# Recognition of a Streptomyces DUF3168 protein by a minibinder

The target was a DUF3168 domain-containing protein from Streptomyces.

Target sequence: MSYTVDLLDGLARMLAAAGAGHYQPNGVYAGSETAITIAALPPAPDRCICLSAYPVADSPVLTDVTTGVQVRTRAGADPREADALDDQVLDVLHGAGPLLLGAVRVQLITRTAGAPIGADSSGRMERASTYHVRAHRAHPRLE

Starting binder: NELSEEELLRILDRAARKYRAVLDKYAGRDMPRVGRAFEEYVVVYEFVERRLPRIYRREGRHPQ

Predicted starting complex, target first:
């Protein structure tokens, strides 16, 4: 299974288990829920935590990698609502590790940056934070 | 020689619009570009936020 898929699925499940929202990758979300999604913010519900990943550092001679994860939070027009979701994500992810997410062995997760990013076209306020995930990739078939 | 509050807010608004444009165009398509643009935006945001009155700043939680 893909490193990035396992990482993001695992992070989404961690957030759901902690009560920050609901993670339903093959389902629909009720309007009252906080949706946890990967890659895209859905049109609904208003309350959403969206995870996206990108590489920060890889070593061809080591399995030790750092993956960037941007977390966007959105809720209603009051920016404090998106801030509160962002704080919930921080409480779960910052300082987490060691832990196992599928085949990904996470050593440590740290928040490296955060800022408000304004409203979407519907006036819903958003915030973004960046996390660095230090982990080990295991690709036995490829090595 | 200090920037006025009005100048600081204009700088922040311009930086936020620039980042949002990158996000809207490349999210899900080129996340490394989105990530770099966010890092650039955060530099501007922190510069401005540190110099604005407390009412514009998010109340800090560690590691804020």
């Amino acid at each position: 299974m893909s490193y990035t898929v396992d990482l993001l699925d695992g992070l989404a499940r961690m957030l759901a288990a902690a009560g920050a929202g609901h993670y339903q990758p093959n389902g629909v979300y009720a309007g009252s829920e906080t949706a946890i999604t990967i890659a895209a913010l859905p049109p609904a519900p208003d309350r959403c935590i969206c995870l996206s990943a990108y590489p920060v550092a890889d070593s061809p001679v080591l399995t030790d990698v750092t993956t960037g994860v941007q977390v966007r939070t959105r809720a209603g027009a009051d920016p404090r609502e998106a801030d509160a979701l962002d704080d919930q994500v921080l409480d779960v992810l910052h300082g987490a590790g060691p832990l196992l997410l599928g085949a990904v062995r996470v050593q440590l997760i740290t928040r490296t940056a955060g800022a408000p990013i304004g409203a979407d076209s519907s006036g819903r306020m958003e915030r973004a934070s960046t996390y660095h995930v230090r982990a080990h990739r295991a690709h036995p078939r490829l090595e | 020689n200090e920037l006025s509050e009005e100048e600081l807010l204009r700088i922040l608004d311009r930086a936020a619009r620039k980042y949002r444009a990158v996000l809207d165009k490349y999210a899900g398509r080129d996340m490394p570009r989105v990530g770099r643009a966010f890092e650039e935006y955060v530099v501007v945001y922190e510069f401005v936020e540190r110099r604005l009155p407390r009412i514009y700043r998010r109340e800090g939680r560690h590691p804020q």

All structures and binding effects described here were predicted by computation, and none was measured.

## The charged contacts and the strand surface

Round 1 introduced Arg20Glu/Arg58Lys. Arg20, in the binder's first helix, had hydrogen-bonded to the backbone of target Ala119 and paired with target Glu126, while Arg58, in its second helix, had engaged target Asp83, Asp86 and Asp87. Set against the starting sequence, the variant was a much weaker predicted binder. It could not be placed reliably, plausibly because Glu20 brought a negative charge toward target Glu126.

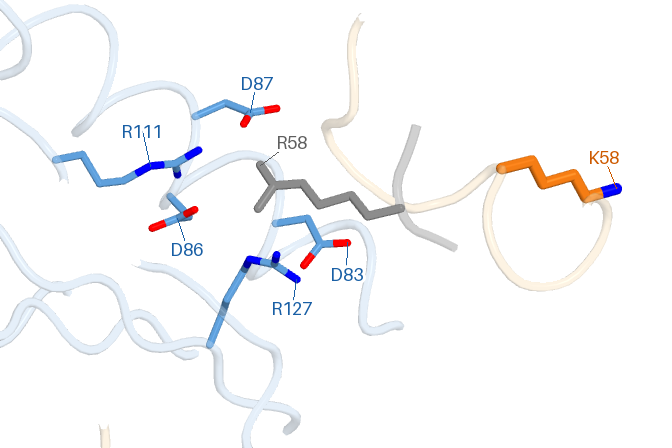
Arg58Lys overlaid on the parent pose, with the old side chain gray, the new one orange, and target Asp83, Asp86, Asp87, Arg111 and Arg127 blue. Each close-up shows one of several predicted models, with close polar atoms joined by dashes; the discussion ignores those that don't recur across predictions.

Round 2, Arg20Gly/Val34Leu/Phe38His/Arg58Pro, altered the same arginines, a valine that grazed target Gln70, and a phenylalanine resting on target Ala113 to Ala115, Ala128 and Thr130. Predicted recognition was far poorer. No dependable complex emerged, and lost charges, a more polar ring and helix disruption could all have contributed.

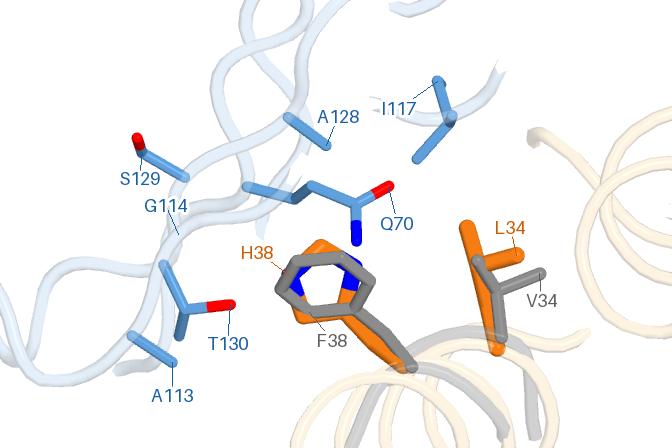
Phe38His and Val34Leu overlaid on the parent pose, near target Gln70, Ala113, Ile117 and Ala128.

Round 3 made Leu23Glu/Ala27Asp/Pro32Val/Phe38Val, again replacing that ring. Binder Leu23 had lain against target Arg72 and binder Pro32 against target Tyr54 and Pro55, while binder Ala27 had no regular partner. The modelled grip became much looser. The binding mode was uncertain, but reduced nonpolar packing was a likely cause.

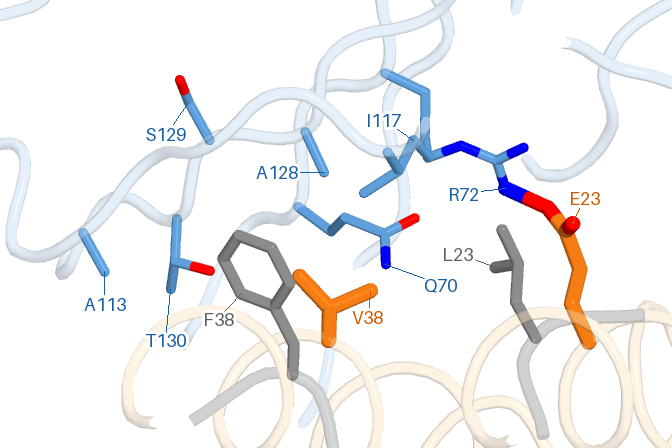
Phe38Val and Leu23Glu with target residues including Gln70, Arg72, Ala113 and Ala128.

Round 4 tested Gly35Ala, at a second-helix position that only brushed target Tyr54. Predicted recognition improved over the starting design, and the variant became the parent sequence. The new methyl group settled against the tyrosine, probably filling a small gap, and alanine may also have steadied the helix.

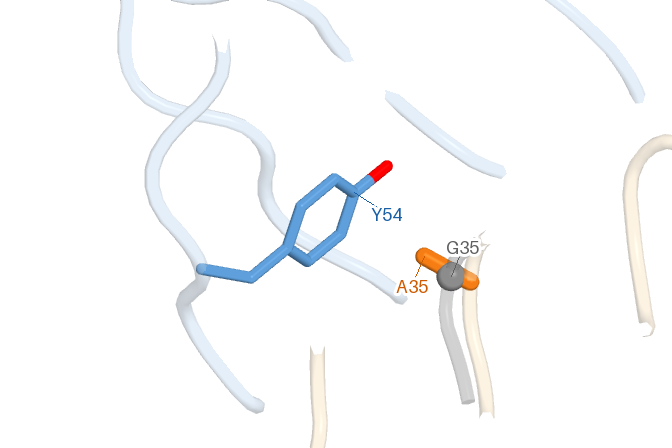
Gly35Ala beside target Tyr54.

Round 5 combined Ser4Thr/Ala35Pro/Gly60Arg/Pro63Gly. Of these binder residues, only Ala35, on target Tyr54, had held a lasting contact. The variant was predicted to be a much weaker binder than the parent sequence. Pro35 still met the tyrosine, but binder Pro32 left it and binder Val42 left target Ala113. Proline may have distorted the helix, although the loop substitutions could not be excluded.

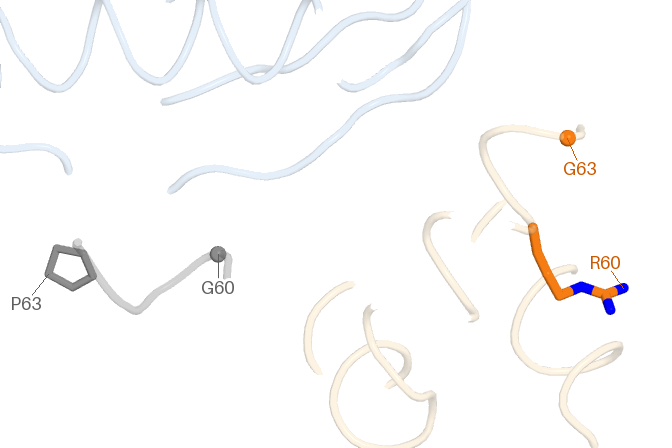
Gly60Arg and Pro63Gly, with the parent overlaid on the new pose and no target residue nearby.

Round 6 made Phe38Lys alone, replacing the ring that covered target Ala113, Gly114, Ala115, Ala128 and Thr130. Computed recognition was far poorer, and no reliable placement was found. These small residues presumably formed a shallow floor that suited an aromatic ring and offered nothing to compensate a buried charge.

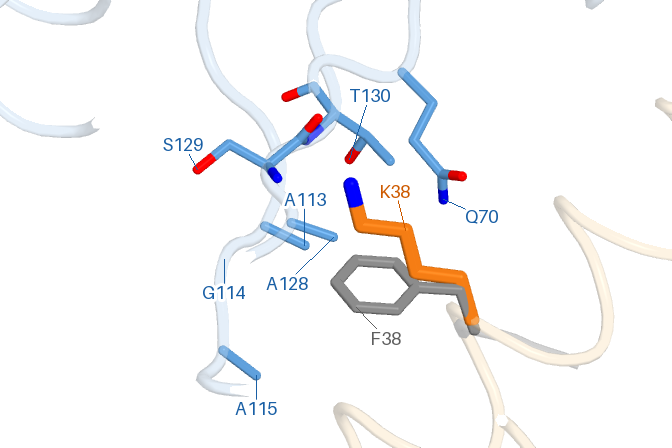
Phe38Lys overlaid on the parent pose, near target Ala113 to Ala115, Ala128 and Thr130.

## Along the target strand from Ala113 to Asp120

Round 7 introduced Tyr19His/Arg20Met/Pro32Glu/Val42Ser. On the target, the tyrosine had contacted Gln70 and Ile117, the arginine Glu126 and the backbone of Ile117 to Ala119, the proline Tyr54, and the valine Ala113. The binder was predicted to grip more loosely than the parent sequence. In a shifted pose, His19 lacked the bond to target Gln70, Glu32 lay against target Pro55, and Met20 and Ser42 scarcely reached the surface. The missing polar contacts probably contributed.

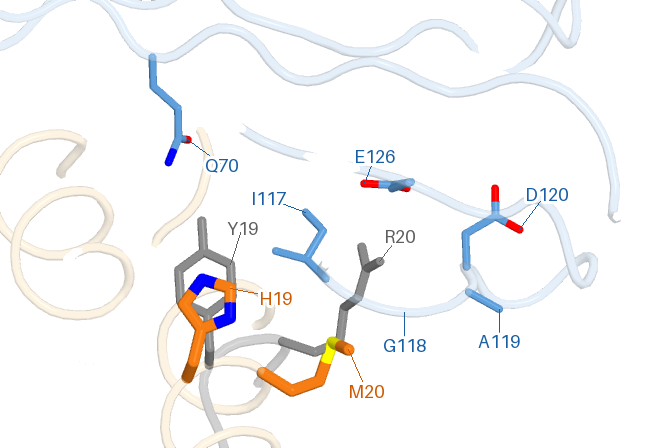
Arg20Met and Tyr19His with target Gln70, Ile117 to Asp120, and Glu126.

Round 8, Arg20Pro, changed only the arginine that linked the target's strand backbone and Glu126. Predicted recognition fell far below that of the parent sequence. The binder moved, and Pro20 merely skimmed target Ile117. Proline could supply neither the hydrogen bonds nor the salt bridge, and it may also have bent the first helix.

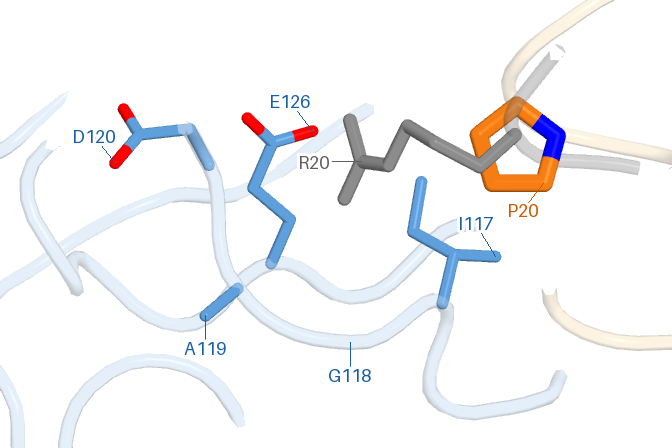
Arg20Pro with target Ile117 to Asp120 and Glu126.

Round 9 tested Val42Leu, enlarging a side chain that rested on target Ala113. The variant was an approximately equivalent binder in the prediction and was not retained. Leu42 met the same alanine, suggesting that there was room for the extra carbon but little to gain from it.

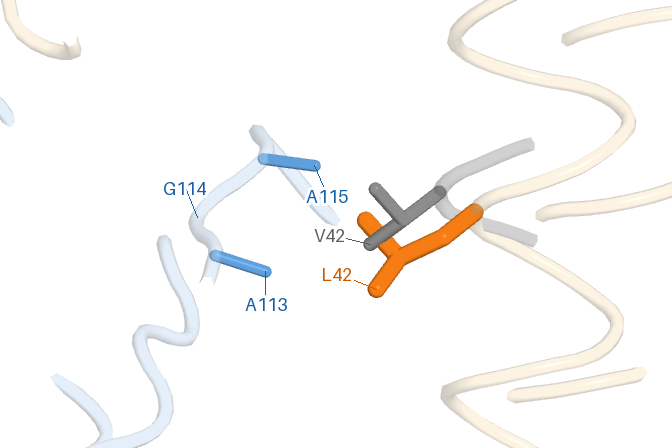
Val42Leu beside target Ala113, Gly114 and Ala115.

Round 10 made Tyr19Phe/Val42Met. The tyrosine had hydrogen-bonded to target Gln70 and leaned on target Ile117, and the valine had touched target Ala113. Predicted recognition was better, and both substitutions entered the parent sequence. Phe19 kept the isoleucine contact, Met42 stretched across target Ala113 to Ala115, and binder Met31 reached target Gln70. The hydroxyl thus seemed dispensable, but neither substitution could be credited separately.

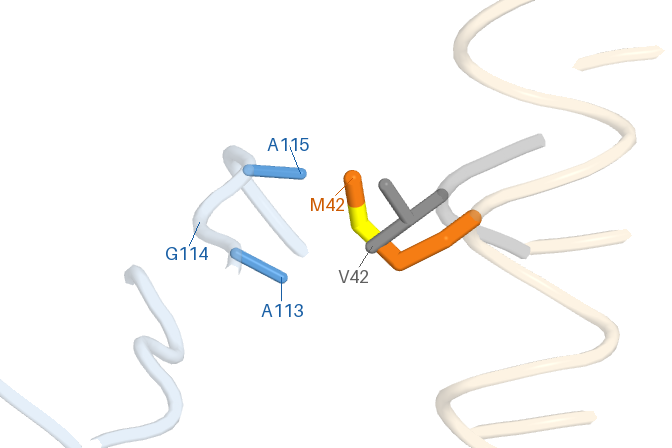
Val42Met beside target Ala113, Gly114 and Ala115.

## The second helix and the C-terminal tail

Round 11 combined Met31Lys/Phe38Val/Met42Trp/Arg61Tyr. On the target, the first methionine had covered Ser52, Tyr54 and Gln70, the phenylalanine Ala128, the second methionine Ala113 to Ala115, and the arginine Asp87 and Leu90. The modelled grip was looser than that of the parent sequence. The binder repositioned, with Lys31 bonding to target Thr4, Trp42 to target Thr130, and Tyr61 meeting target Pro116. These contacts apparently did not repay the losses, which included the salt bridge from binder Arg20 to target Glu126.

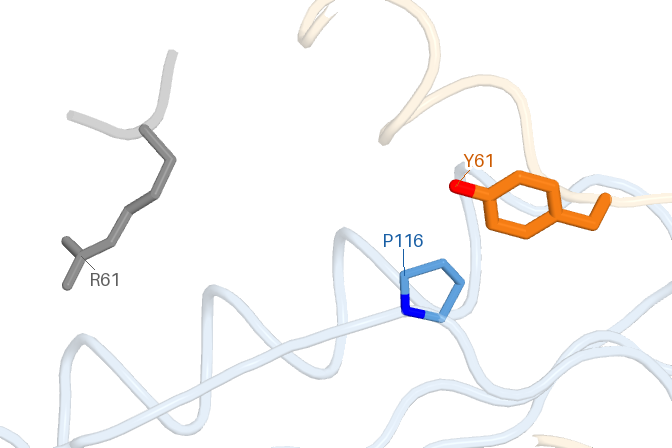
Arg61Tyr near target Pro116, with the parent overlaid on the new pose.

Round 12 placed His62Pro in the binder's tail, where histidine had no persistent partner. Predicted recognition about equalled that of the parent sequence, which was kept. Pro62 also stayed free, and binder Arg61 lost its salt bridge to target Asp87, suggesting that this pairing contributed little.

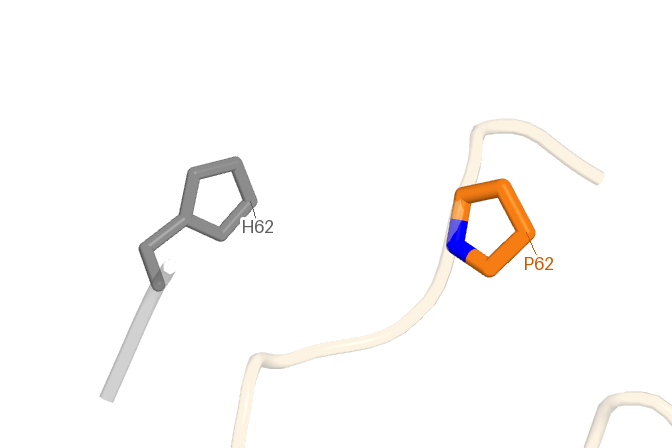
His62Pro, with the parent overlaid on the new pose and no target residue nearby.

Round 13 tested Val34Tyr, where the valine had only just reached target Gln70. Set against the parent sequence, the variant was a much weaker predicted binder. Tyr34 pressed on the glutamine, while binder Tyr41 lost target Ile117 and some contacts with the target's aspartates lapsed. The larger ring may have crowded the interface, although the contacts did not fully explain so large a decline.

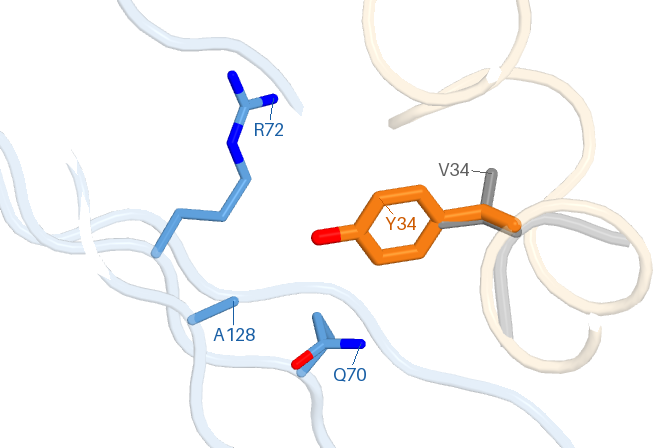
Val34Tyr with target Gln70, Arg72 and Ala128.

Round 14 introduced Leu9Lys/Glu39Asp at helical positions that had not consistently touched the target. Computed recognition was essentially intact, and the parent sequence stood. Neither new residue engaged the surface. Binder Arg58 lost its salt bridges to target Asp86 and Asp87, with no evident cost.

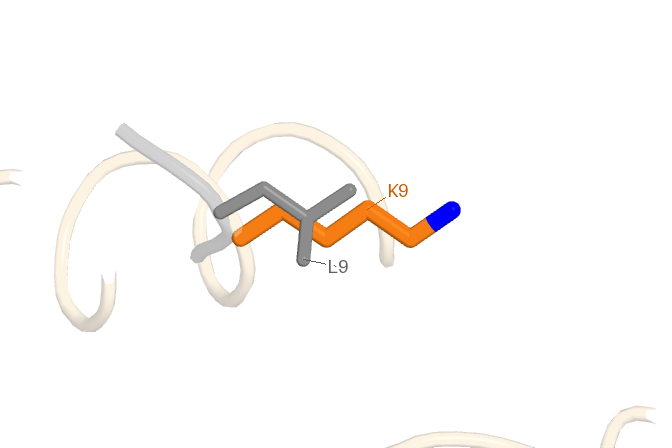
Leu9Lys, with no target residue close enough to be shown.

Round 15 made Phe19Trp/Arg20Thr/Phe38Trp/Arg58His. The phenylalanines had rested on target Ile117 and Ala128, respectively. Binder Arg20 had held the target's strand backbone and Glu126, and binder Arg58 the target's aspartate cluster. The binder was predicted to grip far more loosely, and its position could not be established. Loss of Arg20 was a plausible cause, perhaps compounded by the bulk of the tryptophans.

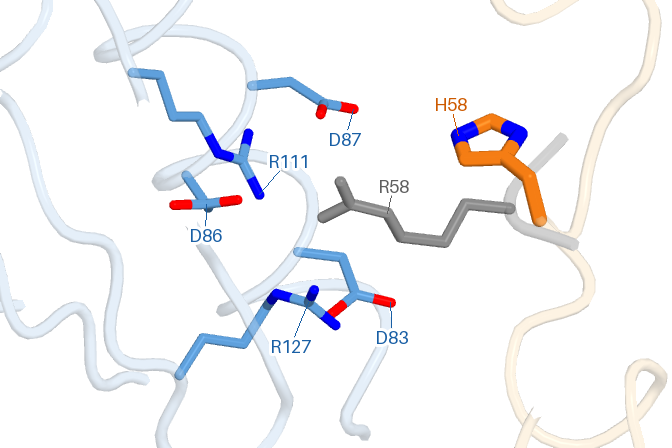
Arg58His overlaid on the parent pose, near target Asp83, Asp86, Asp87, Arg111 and Arg127.

Round 16, Arg58Glu, reversed a charge that had paired with target Asp83, Asp86 and Asp87 while lying near target Arg111 and Arg127. Predicted recognition roughly matched that of the parent sequence, and the substitution was not adopted. Glu58 made no lasting contact, and binder His62 and Pro63 came to lie on target Pro116. Nearby positive charges may have offset the original salt bridges, or the rearranged tail may have compensated.

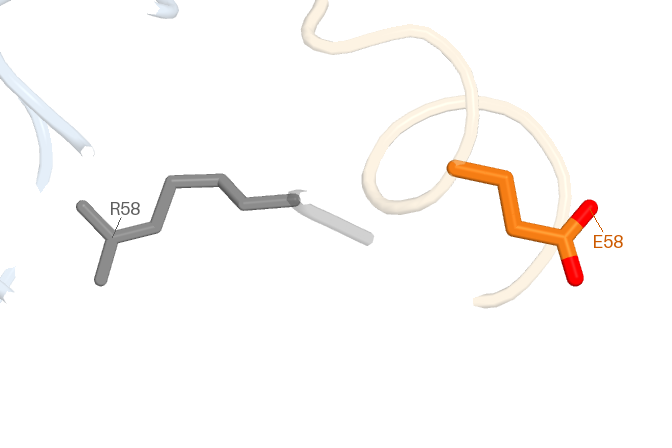
Arg58Glu, with the parent overlaid on the new pose and no target residue nearby.

## Around target Ile117 and Tyr54

Round 17 combined Arg20Glu/Tyr41Phe. The arginine had bonded to target Glu126 and the backbone of target Ile117 and Ala119, and the tyrosine to the backbone of target Pro116. The variant was a much weaker predicted binder than the parent sequence and had no trustworthy pose. Repulsion between the glutamates was a likely reason, though the missing hydroxyl could have added to it.

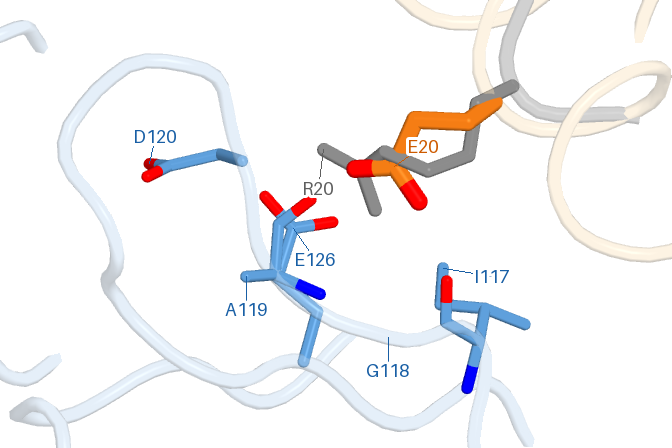
Arg20Glu with target Ile117 to Asp120 and Glu126.

Round 18 tested Ala35Phe/Phe38Gln, replacing the residues that met target Tyr54 and Ala128, respectively. Modelled recognition was far poorer. Phe35 still touched the tyrosine and Gln38 hydrogen-bonded to target Gln70 and Thr130, but the binder was displaced. The new bonds were probably a poor exchange for aromatic packing, and bulk at binder position 35 may have pushed the helix aside.

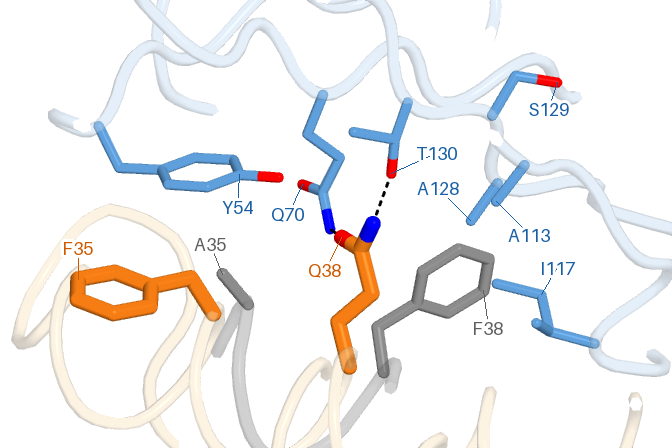
Phe38Gln and Ala35Phe with target residues including Tyr54, Gln70, Ala128 and Thr130.

Round 19 introduced Ala16Leu/Met42Val/Pro53Ala/His62Pro. The alanine had grazed target Ile117, the methionine had spanned target Ala113 to Ala115, and the other residues had no stable partners. The binder was predicted to grip more tightly than the parent sequence, and all four substitutions were kept. Leu16 lay against target Ile117, while Val42 retained only target Ala113. Binder Phe38 gained target Gly114, Ala115 and Ile117. Fuller enclosure of the isoleucine and removal of a proline from the second helix were plausible benefits, but neither was tested alone.

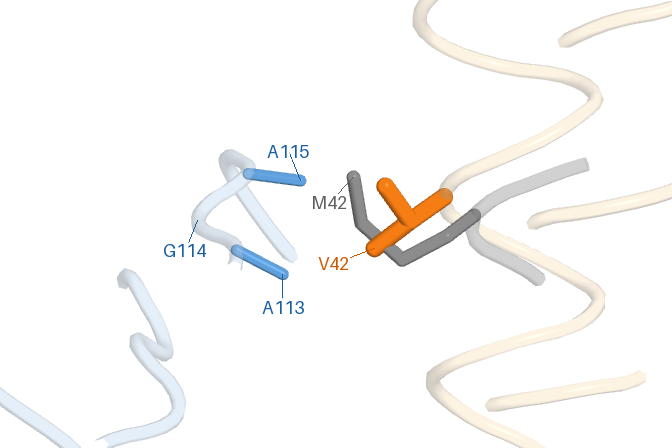
Met42Val beside target Ala113, Gly114 and Ala115.

## The interface as a whole

The round 19 variant was the best design, differing from the start by Ala16Leu/Tyr19Phe/Gly35Ala/Pro53Ala/His62Pro. Its predicted binding was far better than that of the starting design, and its interface was modelled with confidence.

Final binder: NELSEEELLRILDRALRKFRAVLDKYAGRDMPRVARAFEEYVVVYEFVERRLARIYRREGRPPQ

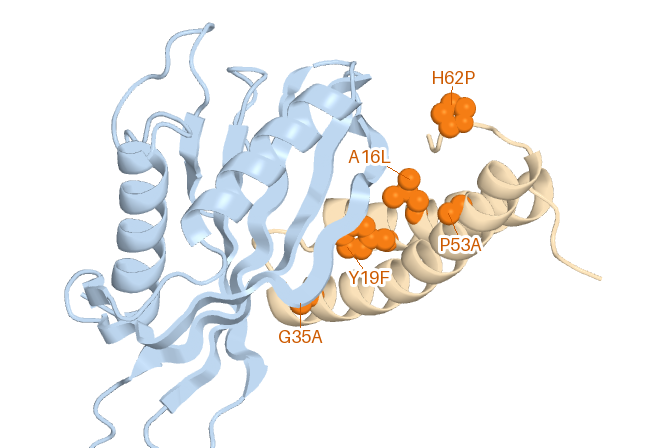
The final complex, with the target pale blue, the binder pale orange, and side chains that differ from the start as orange spheres.

The predictions favored a largely nonpolar helical face laid across the target's strands and anchored by binder Arg20 and Phe38. The arginine reached target Glu126 and the strand backbone, while the phenylalanine covered the small residues around target Ala115 and Ala128. Every variant that replaced either was predicted to bind more weakly, although only Arg20Pro and Phe38Lys were tested singly.

Around these anchors, the favored design placed hydrophobic Leu16 and Phe19 against target Ile117, and a small Ala35, with Met31 and Pro32, against target Tyr54. It also retained Leu23 on target Arg72, and Tyr41 and Tyr45 along target Ala115 and Pro116. Binder position 42 accommodated a medium-sized nonpolar side chain, whether valine, leucine or methionine.

The predictions argued against an acid at binder position 20, charged or polar residues at 38, a large ring at 34, and proline at 20. Proline or bulk at 35 also looked unfavorable, though only in combination with other substitutions. Salt bridges from binder positions 58 and 61 to the target's aspartates appeared expendable.